The target is a DUF3224 domain-containing protein from Actinomycetes.

Target sequence: MRAESTFAVTAFEPIDYTSPITTGSPVGFAFMDKQFDGALIGRARTQFTSAFDPQTGVGTYVAMESFEGTLDGRRGAFNLAHSATTTGSDRLHPLVVIVPGSGTEELAGLTGTGQIAVHSDGTHRLSLDYELAAPTS

Starting nanobody, numbered sequentially along the chain: QVQLVESGGGLVQAGGSLRLSCAASGSLSRFYLVGWYRQAPGKQRDFLAVIWIDGKTQYADSVKGRFTISRDNAKNTAYLQMNSLKVEDTAVYYCAAVTLDTIGWDYWGQGTQVTVSS

In silico complex, binder last:
């Protein structure tokens, strides 16, 4: 099954954090709220962390995200883990994965992977390739 | 169709000041961080300053104490206040931005020329 959605960040809440270990790039934390439209209709709450060096343009982010709403008309919630690395103008080592076992209600047994893209119009898109497997008996 | 447009460049005497602006066609609050870079002819693009959405800043050593970055999300504009300008500050100045939920410079302005005369 393939699902195509857009999303927007509707709130951004940075956490005042300074790592006790100094590295070549500062680590940041934030919470985000997102709104999805398309195959996913609903909202998400995201825990976002990153290390990014603006001098070189190099960095990595990691996010754990909880979605609530509908996927292709099926109601429920699930967790999505995602990350990417950049060396300046690229996106390397992307990860977008539905956390196995996190699906609820009609999304129980949801698994899959995906991609996130930012288009030239500023739209954030999420593509999921997913399966709905019956729970093991 | 998010665009960044720099303004405020021009000719200035050494020791003078300029304030650069970076106007976003969309909401500036969509940007996790906004930065300023410059490129002199025949040289690589240099990092100058960055401001995160929470207001934290970082500066290159070459401009620390002389340049100040700020952002005004209500006006969809970021600024670079440049004081005590030197001839070696002559360059094209670019603003750039990283969107929320990603990293990497997704958007660049077209640049504004700053020329510092002795």
């Amino acid at each position: 099954m393939r699902a195509e959605s857009t999303f927007a960040v509707t709130a951004f809440e940075p956490i005042d954090y300074t790592s006790p270990i100094t590295t070549g790039s500062p680590v940041g934390f934030a919470f985000m709220d997102k709104q999805f439209d398309g195959a996913l209709i609903g909202r998400a709450r995201t825990q976002f962390t990153s290390a990014f060096d603006p001098q070189t343009g190099v960095g990595t982010y990691v996010a754990m995200e909880s979605f609530e709403g509908t996927l292709d008309g099926r109601r429920g919630a699930f967790n999505l883990a995602h990350s990417a690395t950049t060396t300046g103008s690229d996106r390397l080592h992307p990860l977008v994965v539905i956390v196995p076992g996190s699906g609820t209600e009609e999304l129980a047994g949801l698994t899959g992977t995906g991609q996130i893209a930012v288009h030239s119009d500023g739209t954030h898109r999420l593509s999921l390739d997913y399966e709905l497997a019956a729970p093991t008996s | 169709q998010v665009q960044l447009v720099e303004s405020g460049g021009g000719l200035v005497q050494a020791g003078g000041s300029l304030r650069l602006s970076c106007a976003a066609s969309g909401s500036l609050s969509r940007f996790y961080l906004v930065g300023w870079y410059r490129q002199a002819p025949g040289k690589q693009r240099d990092f100058l300053a960055v401001i995160w959405i929470d207001g934290k800043t970082q500066y290159a050593d070459s401009v620390k104490g002389r340049f100040t970055i700020s952002r005004d999300n209500a006006k969809n504009t970021a600024y670079l206040q440049m004081n005590s300008l030197k001839v070696e500050d002559t360059a094209v100045y670019y603003c750039a931005a990283v969107t929320l939920d990603t990293i990497g410079w997704d958007y660049w302005g077209q640049g504004t020329q700053v020329t510092v005369s002795s």

All structures and binding changes described here are computed predictions, not laboratory measurements.

## Step 1: Y32L/Q58K/I103V

According to the prediction, Y32L/Q58K/I103V makes the binder worse at holding the target. Originally, binder Y32 in CDR1 rests on target F12 and F48, binder Q58 grazes the surface, and I103 in CDR3 sits among target F52, G59, T60, Y61 and T86. The variant cannot be placed reliably, so no single substitution can be blamed. The starting design remains the incumbent.

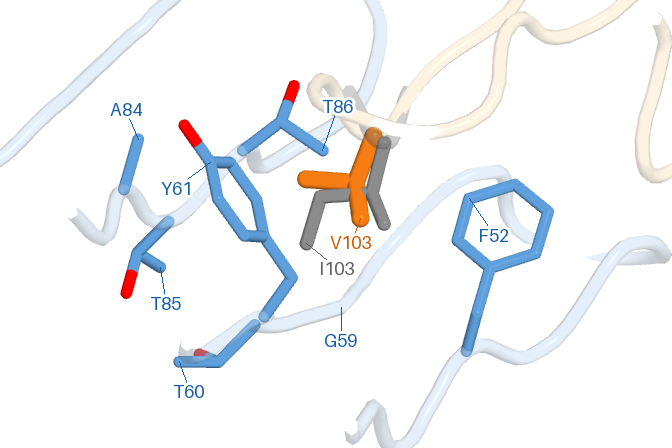
I103V is shown near target F52, Y61 and T86, with the old side chain gray, the new one orange and target residues blue. In every panel, a dashed line is a polar contact in that particular model; the text goes by what most predictions agree on, which may be fewer bonds.

## Step 2: L33M/K56S/I103V

Our model estimates that L33M/K56S/I103V diminishes binding. In the incumbent, binder L33 touches target F52, and binder K56 forms a salt bridge with target D16. Serine cannot supply that charge, which may contribute, but the variant has no dependable bound structure to confirm it.

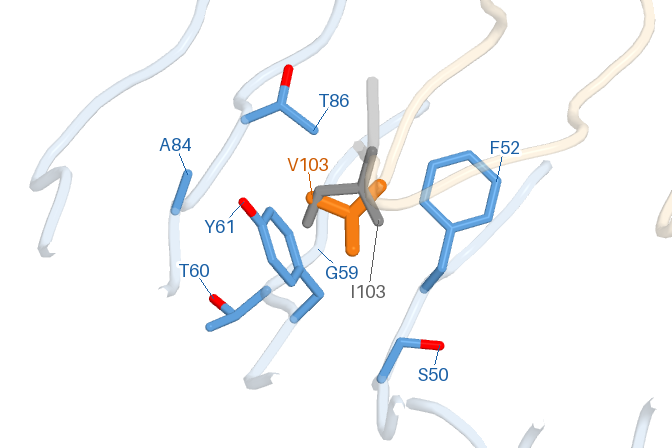
I103V is shown with target S50, F52 and Y61.

## Step 3: V50P/I103V

V50P/I103V versus the incumbent in predicted binding: a large advantage to the incumbent. Binder V50 in CDR2 normally lies against target P54, and the variant finds no convincing position on the target. Proline may distort the binder's strand here, although I103V, shared by all the variants so far, could also be responsible.

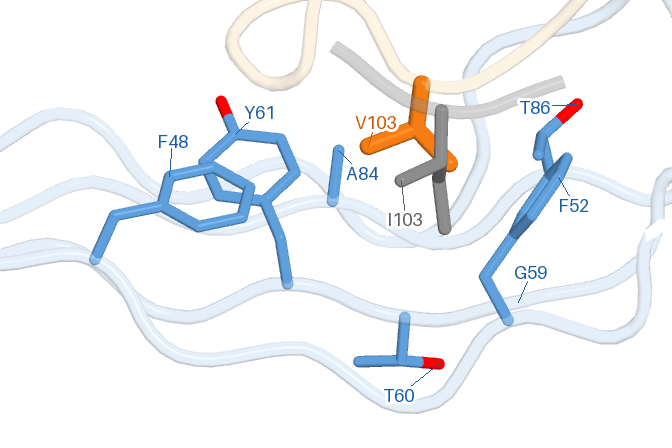
I103V is shown with target F48, F52 and Y61.

## Step 4: V98P/T99P

Once V98P/T99P is in the sequence, affinity is expected to be higher. Binder position 98 gives up its contact with target F52, while position 99 moves from target H124 to V118. Nearby, binder T102 gains contact with target Y61, and binder W105 hydrogen-bonds to the backbone of target P54. Proline restricts the backbone, so the pair may hold CDR3 in a useful shape. Both substitutions enter the incumbent.

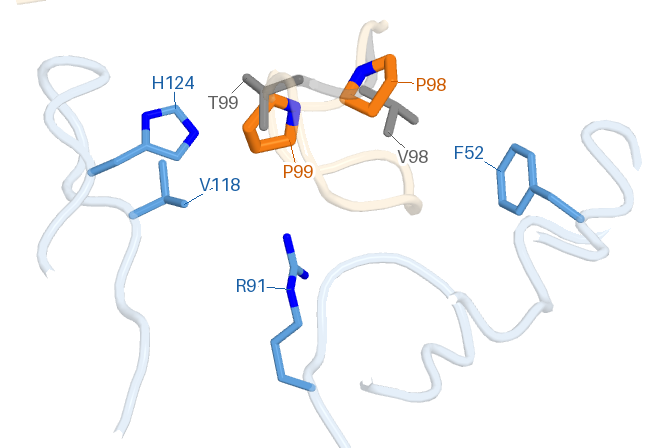
V98P and T99P are shown with target F52, R91, V118 and H124.

## Step 5: Y32M/L33A/I103V

The computed annotation for Y32M/L33A/I103V is affinity-enhancing. The binder's flexible M32 reaches target F12 and F48, where the incumbent's tyrosine reaches only F12, and the small A33 lets go of target F52. Binder V103 loses target G59 but retains its other neighbours and makes a backbone hydrogen bond to target R91. Valine is therefore acceptable in this setting, though its own contribution is unresolved. All three substitutions are carried forward.

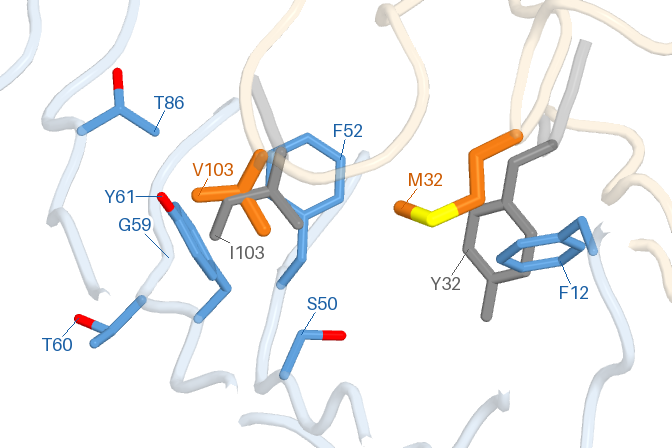
Y32M and I103V are shown with target F12, F52, Y61 and T86.

## Step 6: P98A

Judged against the incumbent, the P98A variant's modelled hold on the target is much firmer. Neither residue makes a lasting target contact, but binder D101 now meets target F7, and binder V103 meets target G59. The benefit is probably indirect: alanine may let CDR3 settle in a way that two consecutive prolines prevent. This variant becomes the incumbent.

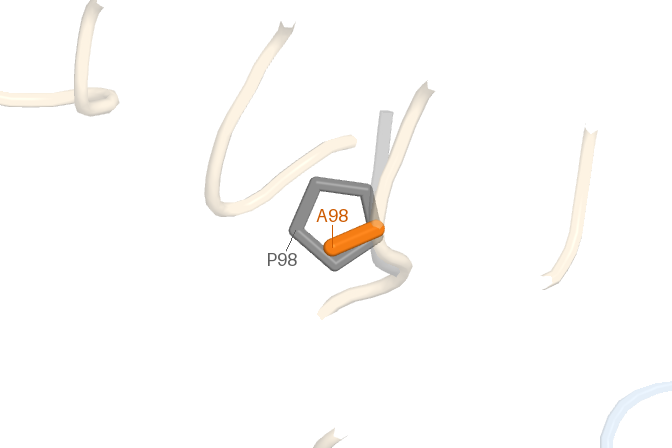
P98A is shown with no target residue close enough to draw.

## Step 7: L100F

According to the prediction, L100F leaves the binder worse at holding the target. Both side chains lie on the hydrophobic target residues V9 and F12, but binder W52 loses target P54 and binder T102 loses target Y61. The bulkier ring may shift the binder without finding new partners. L100 stays.

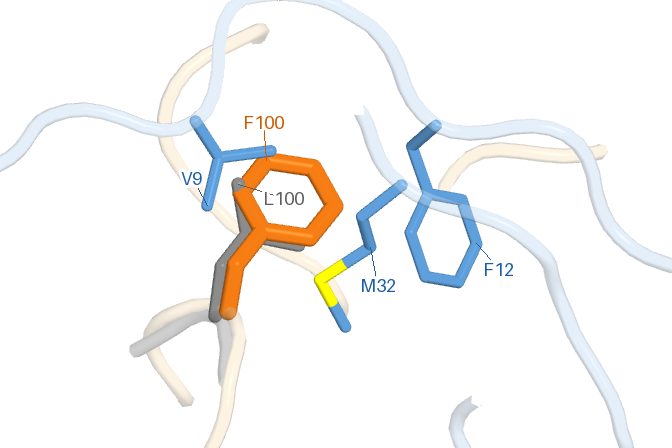
L100F is shown with target V9, F12 and M32.

## Step 8: D106N

Our model estimates that D106N leaves binding about the same. The salt bridge from binder D106 to target R91 disappears, and the neutral asparagine only brushes target V118. Binder V103 also loses its backbone hydrogen bond to R91. These interactions seem to add little net strength, perhaps because water competes for them. The incumbent keeps D106.

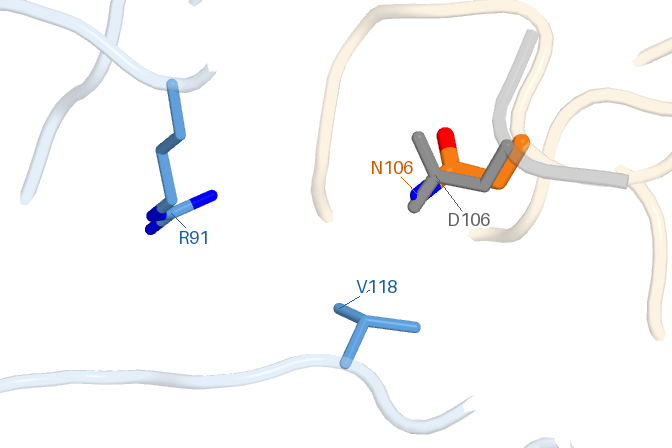
D106N is shown with target R91 and V118.

## Step 9: G104E

G104E versus the incumbent in computed binding: a wide advantage to the incumbent. Binder G104 lies just within reach of target F52, T86 and R91, and with glutamate there, no reliable complex emerges. Even with a positive arginine nearby, the loop apparently needs glycine's small size or backbone freedom.

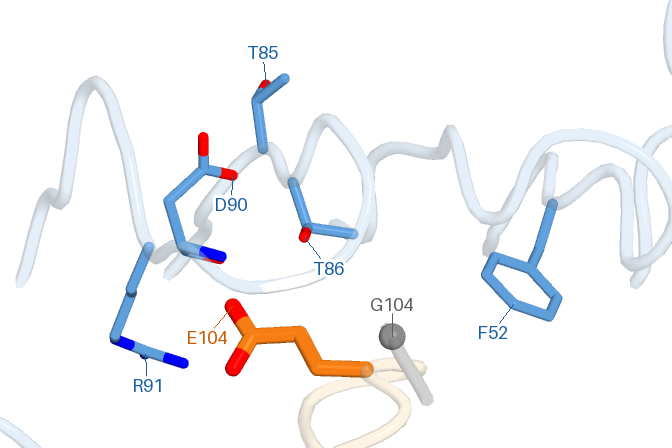
G104E is shown with target F52, T86, D90 and R91.

## Step 10: G104R/D106N

With G104R/D106N in the sequence, predicted affinity is far lower. Binder R104 reaches target T86 and S89, but the salt bridge from position 106 is gone and binder T102 loses its grip on target Y61 and R91. Since D106N alone is roughly neutral, G104R is the likelier cause. The results with both charges suggest a problem of space or loop shape, and G104 stays.

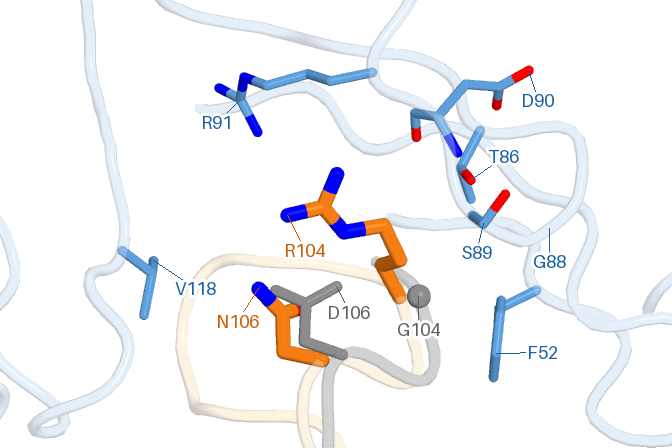
G104R and D106N are shown with target T86, S89, R91 and V118.

## Step 11: Y107T

The predicted annotation for Y107T is affinity-reducing. Binder Y107 hydrogen-bonds to the backbone of target H119 and leans on S120, whereas threonine appears too short to do either. A new backbone hydrogen bond from binder L100 to target H124 does not seem to compensate, and the tyrosine is retained.

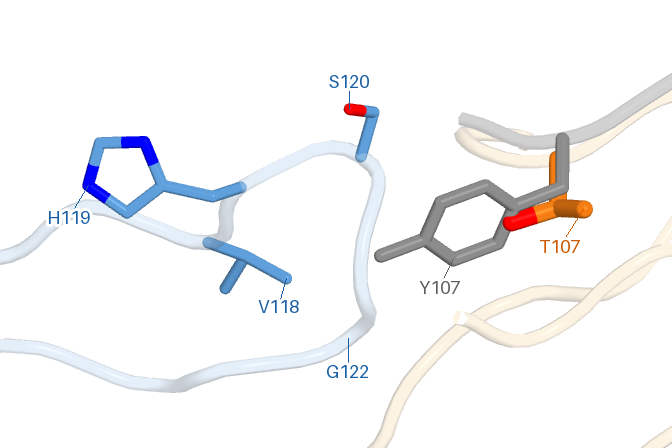
Y107T is shown with target V118, H119 and S120.

## Step 12: P99E

Compared with the incumbent, the P99E variant has a looser modelled hold on the target. Glutamate keeps proline's contact with target V118 and adds a hydrogen bond to H124. However, binder T102 no longer nestles against target Y61 and R91, and binder V103 leaves target T86. Proline's control of loop shape may be worth more than the added bond, and P99 stays.

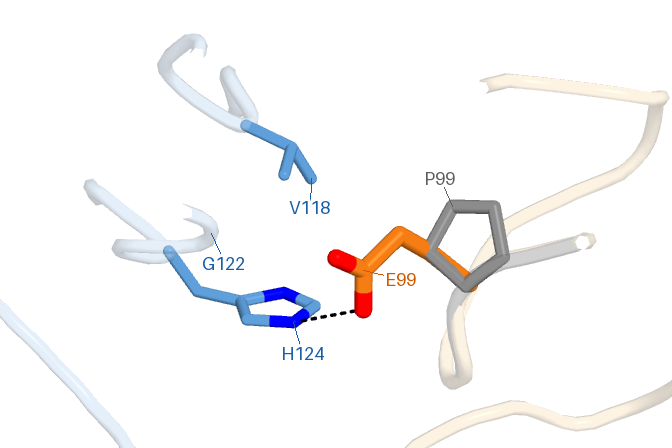
P99E is shown with target V118, G122 and H124.

## Step 13: M32L/A33L/V103I

According to the prediction, M32L/A33L/V103I makes the binder far worse at holding the target. Binder L32 still touches target F12, L33 regains target F52, and I103 has the same partners as valine. Elsewhere, binder W52 loses both target F52 and P54. Extra bulk at binder positions 33 and 103 may crowd that patch, but the three effects cannot be separated. None is kept.

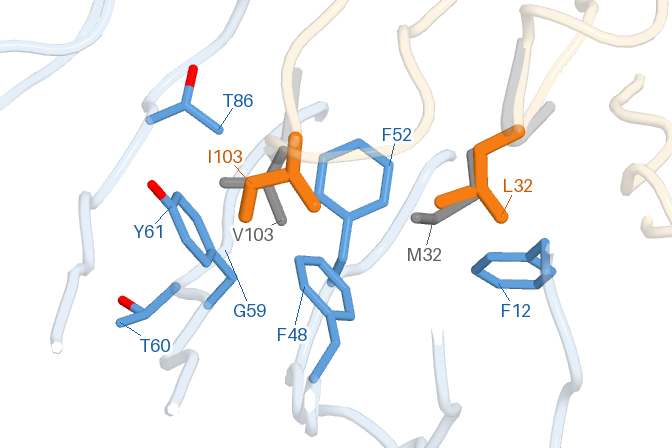
M32L and V103I are shown with target F12, F48, F52 and Y61.

## Step 14: Q58L/P99T

Our model estimates that Q58L/P99T greatly diminishes binding. Binder L58 sits more fully against target P54 than glutamine does, while T99 trades target V118 for a hydrogen bond to H124. As with P99E, binder T102 loses its packing against target Y61 and R91. That resemblance points to the missing proline, although Q58L may share the blame. The incumbent stands.

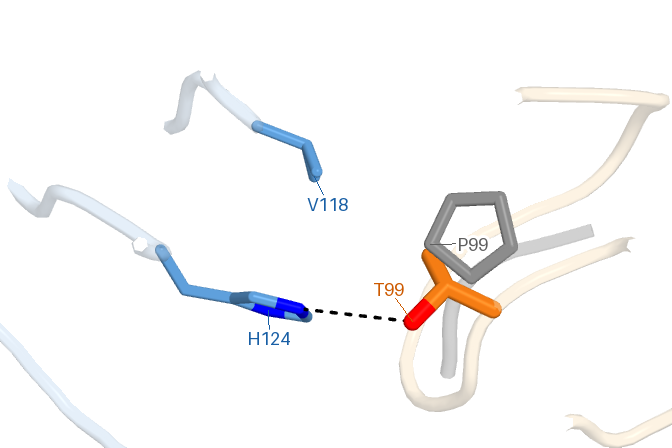
P99T is shown with target V118 and H124.

## Step 15: W105Y/Y107I

W105Y/Y107I versus the incumbent in predicted binding: the incumbent leads by a large margin. Binder W105 spans target F52 and P54 and hydrogen-bonds to the P54 backbone, while the smaller tyrosine retains only F52. Binder I107 loses target H119 and S120, as threonine does. Both losses plausibly contribute, and neither substitution is adopted.

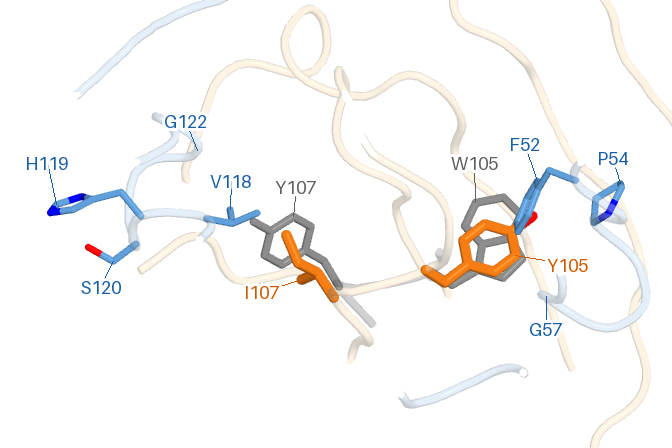
W105Y and Y107I are shown with target F52, P54, H119 and S120.

## The final design and what the target favors

The best design carries Y32M/L33A/V98A/T99P/I103V relative to the start and is predicted to bind far better, with a confidently modelled interface.

Final sequence: QVQLVESGGGLVQAGGSLRLSCAASGSLSRFMAVGWYRQAPGKQRDFLAVIWIDGKTQYADSVKGRFTISRDNAKNTAYLQMNSLKVEDTAVYYCAAAPLDTVGWDYWGQGTQVTVSS

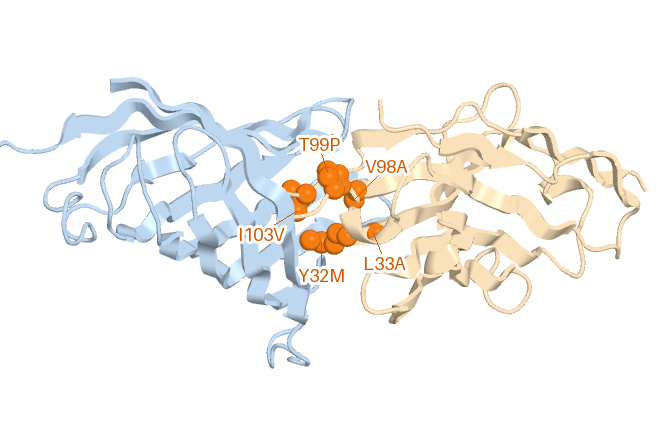
The final complex is shown with the target pale blue, the binder pale orange and side chains that differ from the start as orange spheres.

The predictions favor a well-seated CDR3 on a largely hydrophobic face of the target's strands. Moderately sized aliphatic side chains suit it: binder L100 on target V9 and F12, and binder V103 among target F52, Y61 and T86. Aromatics that also donate hydrogen bonds are preferred at binder W105, against target F52 and P54, and Y107, against target H119 and S120. Binder D101 pairs with target K34 and binder T102 hydrogen-bonds to target R91, though neither position is varied here.

Binder residues with little direct contact matter too. The predictions favor alanine at 98, proline at 99 and glycine at 104, probably for loop shape, and a flexible M32 with a small A33 in combination with V103. They disfavor a charged side chain at 104, phenylalanine at 100, shorter side chains at 107, and giving up P99 for a hydrogen bond. A new local contact tends not to pay when the rest of the interface loses its fit.